# Exploring an antibody interface with an actinomycete carrier domain

Target, a carrier domain-containing protein from Actinomycetes: MARQILGEISGRAADSIIASTRLSDLGLDSLGRLTLAVLLEERTGRPIPDHELLSVQTVDDLERLLTSSERSA

Starting antibody Fv: VH: QITLKESGPTLVKPTQTLTLTCTFSGFSLDTGSFAISWIRQPPGKALEWLASINSNDNTVNNPSLKSRLTVTKDTSKNQVVLTMTNMDPVDTATYYCARAFSFGGKYQVFYVWGQGTLVTVSS VL: DIQMTQSPSSLSTSVGDRVTITCRASQGISKFLAWYQQKPGKAPKLLIYAAKYLESGVASRFSGSGSGTDFTFTISSLQPEDVATYFCQQNRKLPFTFGQGTKLEIK

The two are predicted to dock like this:
């Protein structure tokens, strides 16, 4: 899920995006991260708090955040 | 400070080719999730997105105008160039370049605009 | 193409009044909607992105809401400097499309 969206956004193949990949290396600033939050909400049906997404540094951080939001649903 | 400025002819005859240059400062075209986009506004009418070029040289054009539009960039000059063929009086508009947030040419929001240049197409 | 329809096309009201402008998309765009202000002879200025987030430096009296197809832009207390035309823009699908605008004037 997350790596497929990040691949579409960055233009990189999803399988080239690994857990240690930094969101900053994909060119995401705060506007980009808030837009990512909207894309993730669209695909999962669950909102992601803005402040949590803005603090994410790596793909692994993002995937853990998405696992946590599943519990709150 | 990020700035953009459009330059080019203000009067063009029907069938001629329009070339507009967007000169920018305060950022590099080589990095980031952004695009330089061309948007036009006919007098008293809605804005129309024309084309964009991103930091990876990928371009996207409005399908209604695709065969008429070419967008190129020259990173060494901090310039993006729009070329639009076969101009017609209906193409009379103010032409803007803008810096857009962009994911791969998609999801664009135009957060810094040039001042615009009016291009009149008339015999 | 996704058509963006704004309402009303023009509006005249008093300083201090609450202003509401709506925008409808011809198909679902989630929250991929932006609002712009354009004063006469000037380029548009981004006010709101992702339906609800204020761009840096934008006054807090401006707000946005909505999802899917129906979106609302609000000025909580109209100021004289808010006289302008306001446009919505969808950024969900190519080609990016704009509403026709709402011209806001003071009585």

The target site is mostly helical. Its hydrophobic surface includes I9, L31, L34, L36, V38 and L39, with small G32 and T35 among them. Nearby are the G27–L28–D29 loop and acidic E41, E42 and D50.

Binder residues are marked VH or VL and numbered sequentially along each chain. All structures and binding changes are computed, with no measurement to confirm them.

## Trial 1

What do VH S33N and VH G104N do to the starting design?

Prediction: They are predicted to strengthen binding, and this becomes the working design. In CDR-H1, VH N33 hydrogen-bonds to the backbone of target L26 and G27, which the shorter serine only grazes. VH N104, in CDR-H3, makes only light contact. The new bonds may explain the gain, but neither edit is isolated.

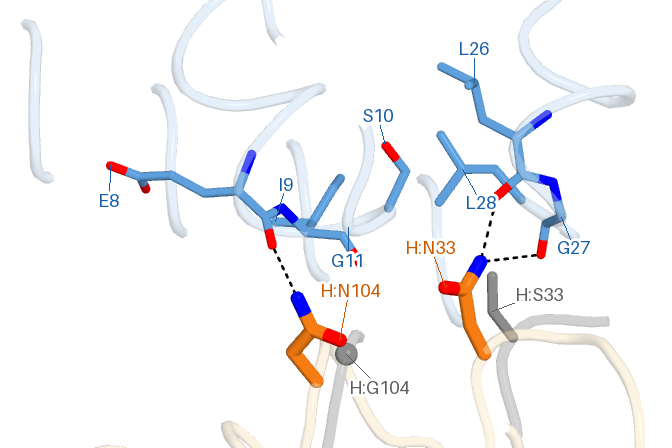
VH S33N and G104N, with old side chains gray and new ones orange, near target I9, L26 and G27 in blue. The close-ups each come from a single predicted structure, whose polar contacts are dashed; a bond that most other predictions lack is treated as absent in the text.

## Trial 2

How does VH N33S fare with VL F32Q?

Prediction: Predicted affinity is much lower. VH S33 gives up the backbone bonds. In CDR-L1, polar glutamine loses phenylalanine's hydrophobic contact with target V38 and L39, and neighbouring VL K31 loses its salt bridge to target E41.

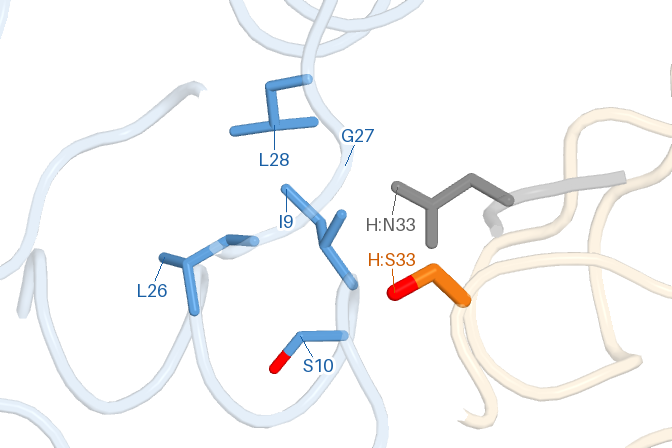
VH N33S beside target S10, L26 and G27.

## Trial 3

What follows from VH F103Y and VH Y107S in CDR-H3?

Prediction: A large predicted loss. In the working design, VH F103 nestles among target I9, L28, G32, T35 and L36, while VH Y107 meets target L39. The variant has no reliable pose, so its contacts cannot explain the result.

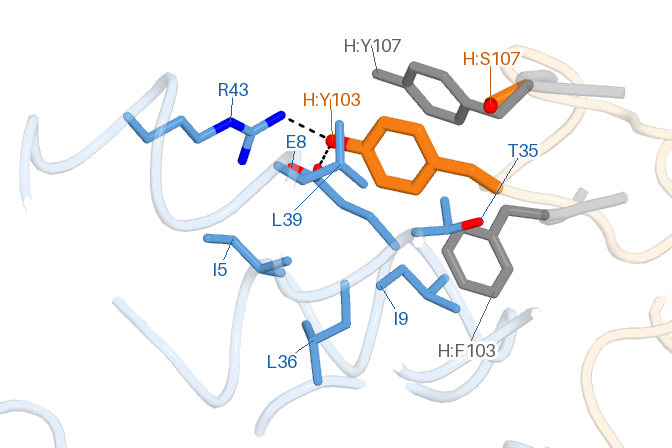
VH F103Y and Y107S near target I9, T35, L36 and L39.

## Trial 4

What about VH N33G with VH F103L?

Prediction: The pair is predicted to weaken binding. Glycine has no side chain to bond with the backbone of target L26 and G27. Leucine keeps target I9 and L28 but loses G32, T35 and L36, apparently covering less than the ring.

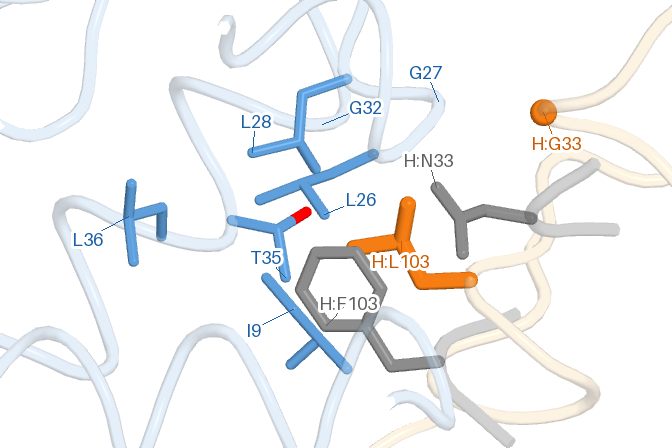
VH F103L and N33G with target I9, G27, L28 and T35.

## Trial 5

How do VH N104R and VL S30R affect binding?

Prediction: They come out far behind in the prediction. Beforehand, VH N104 brushes target E8, I9 and G11, and VL S30 rests against target E42. Although acids lie near both positions, the variant cannot be placed confidently, leaving the cause unclear.

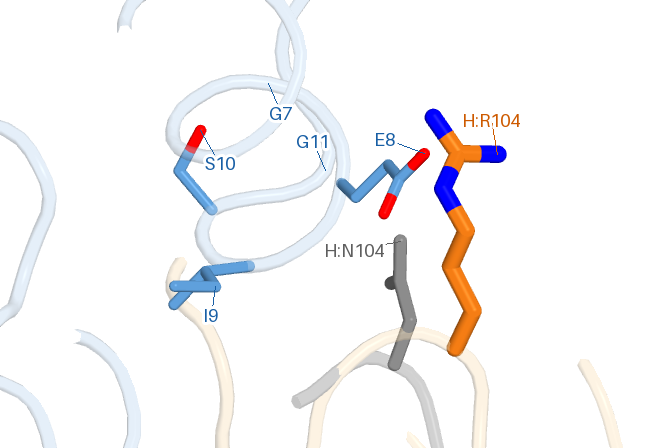
VH N104R beside target E8, I9 and G11.

## Trial 6

What happens with VH G32L and VH F34R in CDR-H1?

Prediction: A predicted gain, and both join the working design. Neither old residue contacts the target steadily. Leucine now lies against target L26, while arginine bonds to the backbone of target G27 and forms a salt bridge with D29. Both hydrophobic contact and charge pairing plausibly contribute.

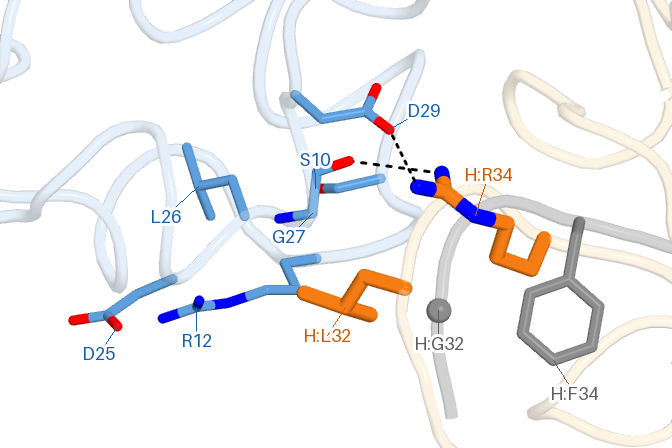
VH G32L and F34R near target L26, G27 and D29.

## Trial 7

Where do VH R34Y and VH F103V lead?

Prediction: They are predicted to diminish binding sharply. Uncharged tyrosine loses arginine's links to target G27 and D29. Valine, much smaller than phenylalanine, reaches only target I9, probably leaving hydrophobic surface uncovered.

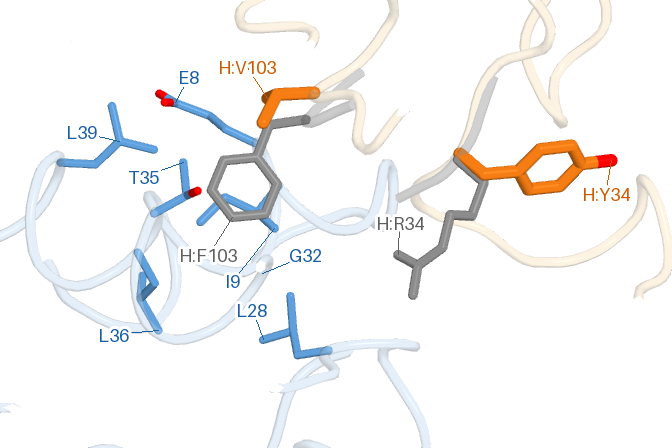
VH F103V and R34Y with target I9, L28, T35 and L36.

## Trial 8

How does VH L32Y fare with VH N104Y?

Prediction: Predicted affinity is lower. VH Y32 meets target L26, as leucine does. VH Y104 leans on target G11 but loses the working design's backbone-to-backbone hydrogen bond with target I9, perhaps because the ring shifts the loop.

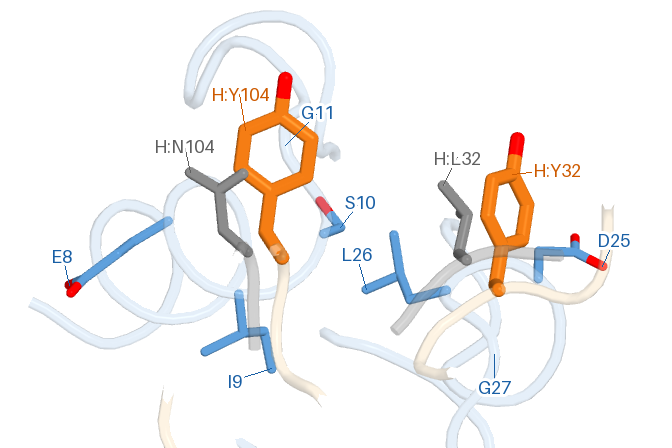
VH L32Y and N104Y near target I9, G11 and L26.

## Trial 9

What do VH L32S and VL Y53W do?

Prediction: Predicted binding is essentially unchanged, so the working design stays. Serine trades contact with target L26 for a hydrogen bond to the backbone of target S10. In CDR-L2, tryptophan still covers target L34 and D50, without tyrosine's hydrogen bond to D50. The effects may be small or may cancel.

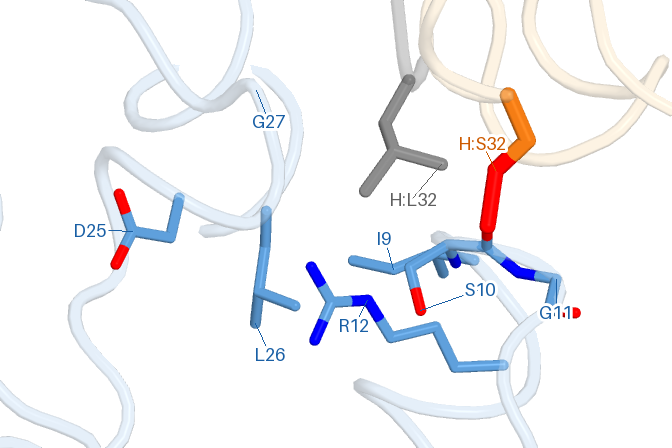
VH L32S beside target S10 and L26.

## Trial 10

What about VH F103W with VH N104F?

Prediction: This variant falls far behind in the prediction. Tryptophan reaches the same target residues as phenylalanine, while VH F104 exchanges the backbone bond with target I9 for contact with S10. Added bulk may strain the loop, but the contacts do not fully explain so large a loss.

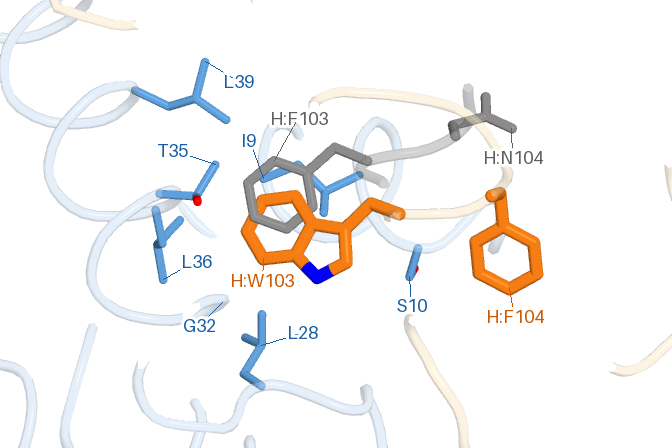
VH F103W and N104F with target I9, S10, L28 and T35.

## Trial 11

How do VH F103V and VL R92G compare with the working design?

Prediction: They are predicted to weaken binding greatly. Valine again retains only target I9, and glycine in CDR-L3 removes the salt bridge to target E42. New contacts elsewhere, including VH F101 with target L28, apparently cannot compensate.

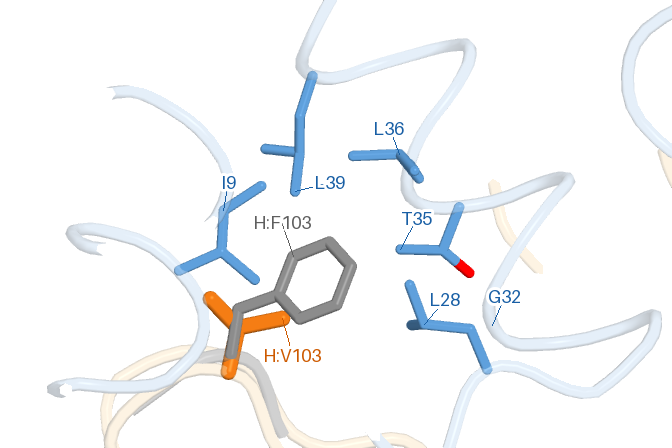
VH F103V near target I9, L28, T35 and L36.

## Trial 12

What follows from VH N33S and the framework edit VL Y49L?

Prediction: A predicted loss. Serine bonds to the target backbone at G27 instead of L26. VL Y49 lies across target L31 and L34, whereas leucine only skims L31, suggesting that a broad ring fits better. VH N104 also loses its bond to target I9.

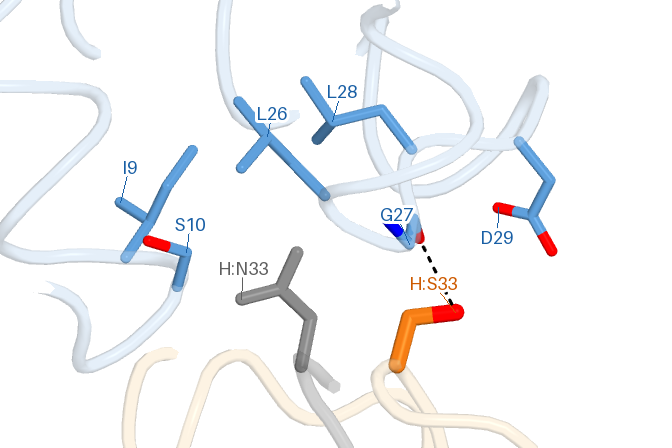
VH N33S beside target L26 and G27.

## Trial 13

What happens when VH R34Y accompanies VH F101V?

Prediction: Predicted affinity is far lower. Tyrosine hydrogen-bonds to target D29, but the salt bridge and the bond to target G27 disappear. In CDR-H3, valine keeps target L31 yet seems too short to reach G32 and T35.

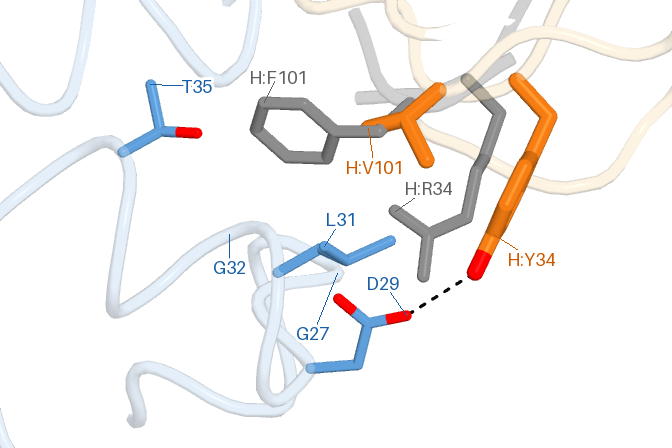
VH F101V and R34Y with target D29, L31, G32 and T35.

## Trial 14

How does VH Y111E fare with VL Y53H?

Prediction: The pair comes out far ahead in the prediction and enters the working design. In CDR-H3, VH E111 rests against target L31, where tyrosine has no steady contact. VL H53 keeps target L34 but lets go of D50, and VL S30 gains a hydrogen bond to target E42. These modest shifts do not readily explain the gain's size.

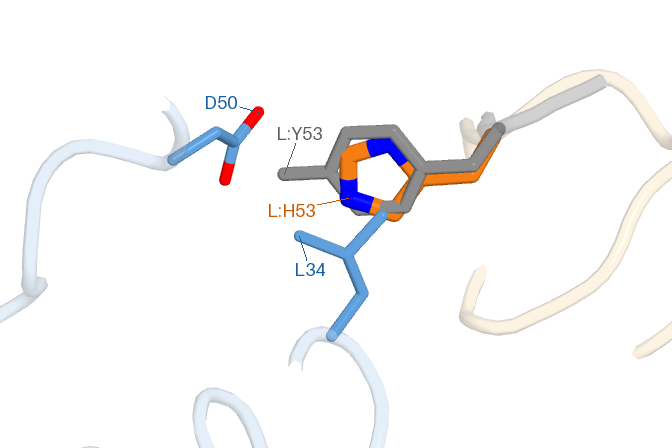
VL Y53H beside target L34 and D50.

## Trial 15

What do VH L32R and VH R34H do?

Prediction: They are predicted to diminish binding. VH position 32 moves from target L26 and G27 to S10 and G11. Histidine, shorter than arginine and mostly neutral, loses the salt bridge to target D29. VH E111 now sits close to that acid and may repel it.

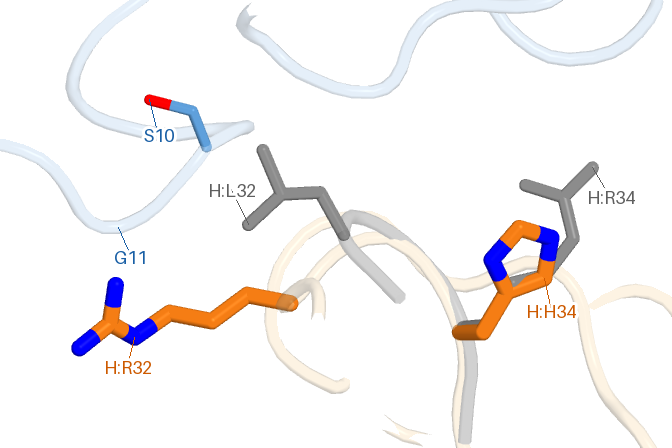
VH L32R and R34H near target S10 and G11, with the old binder overlaid on the new pose.

## Trial 16

Where do VH F103L and VL H53Y lead?

Prediction: To a predicted loss. Leucine holds target I9 and T35 but gives up L28, G32 and L36, again suggesting incomplete coverage. Tyrosine restores the hydrogen bond to target D50, while VL S30 loses its bond to target E42.

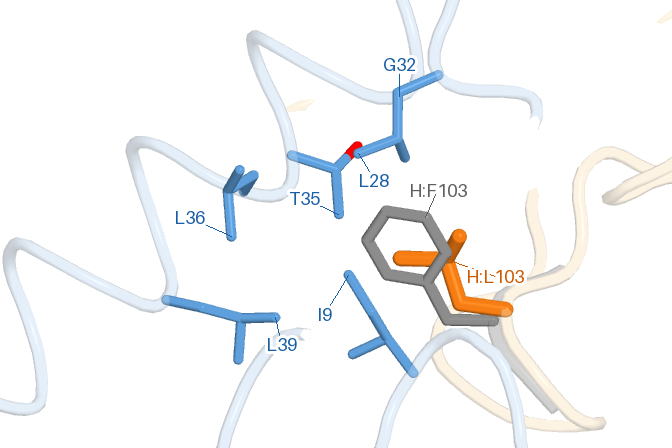
VH F103L with target I9, L28, T35 and L36.

## Trial 17

What about VH F101Y with VL Y49R?

Prediction: Predicted affinity is much lower. VH Y101 adds hydrogen bonds to target D29 and the G32 backbone but loses T35. VL R49 keeps target L31 and loses L34. Placing polar groups against this hydrophobic surface may cost more than the bonds return.

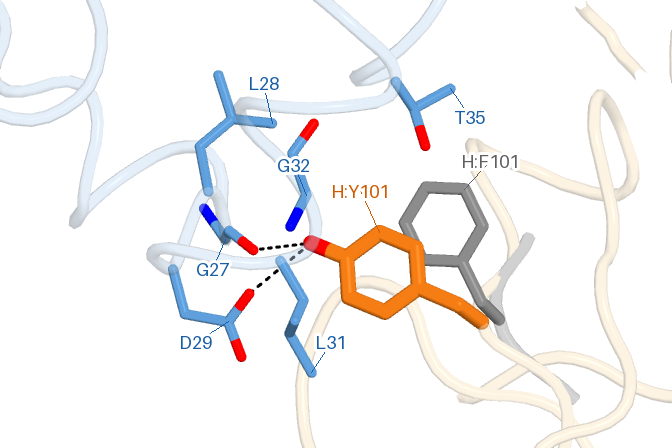
VH F101Y near target D29, L31, G32 and T35.

## Trial 18

How do VH N33T and VL H53Y affect binding?

Prediction: They come out behind in the prediction. Threonine keeps the backbone bond to target G27 but not L26, and VH L32 shifts away from both. Tyrosine regains target D50, but VL S30 loses its bond to target E42, and VH E111 approaches the like-charged target D29. Either edit could be responsible.

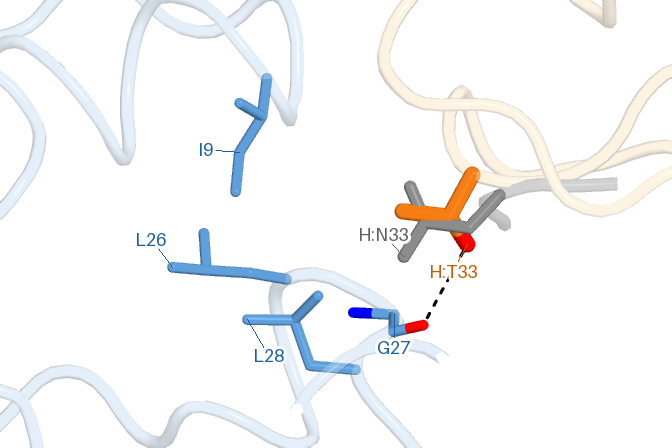
VH N33T beside target L26, G27 and L28.

## Which design ranks highest?

The design from trial 14 comes out far ahead of the start in the prediction, with a confidently modelled interface. It carries VH G32L, S33N, F34R, G104N and Y111E, plus VL Y53H.

Final sequence: VH: QITLKESGPTLVKPTQTLTLTCTFSGFSLDTLNRAISWIRQPPGKALEWLASINSNDNTVNNPSLKSRLTVTKDTSKNQVVLTMTNMDPVDTATYYCARAFSFNGKYQVFEVWGQGTLVTVSS VL: DIQMTQSPSSLSTSVGDRVTITCRASQGISKFLAWYQQKPGKAPKLLIYAAKHLESGVASRFSGSGSGTDFTFTISSLQPEDVATYFCQQNRKLPFTFGQGTKLEIK

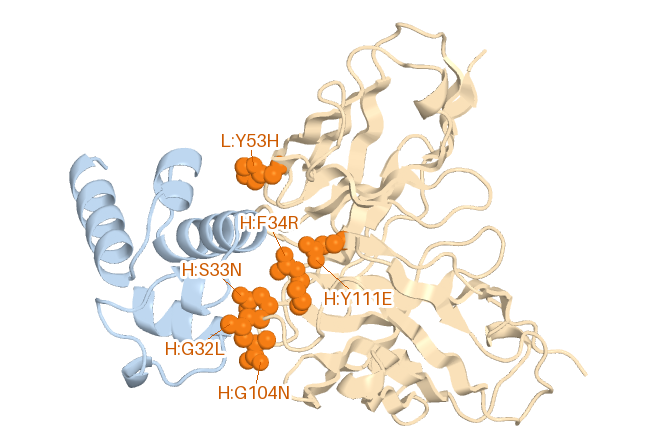
The final complex, with the target pale blue, the binder pale orange and side chains that differ from the start as orange spheres.

## What does this target want from a binder?

The predictions favor an aromatic core: phenylalanine at VH 101 over target L31, G32 and T35, and at VH 103 spanning target I9, L28, G32, T35 and L36. VH Y107, VL F32 and VL Y49 extend the cover to target L34, V38 and L39.

Around that core, they favor VH L32 against target L26, VH N33 and N104 bonding to the target backbone, and VH R34 paired with target D29. VL K31, K52 and R92 likewise meet target E41, D50 and E42, respectively. VH E111 and VL H53 are favored together.

Because edits come in pairs, preferences at single positions remain inferences. The predictions argue against shrinking the core rings or making them more polar, placing bulky residues at VH 104, and removing the positive charges that face target acids. Extra hydrogen bonds alone do not ensure a predicted gain.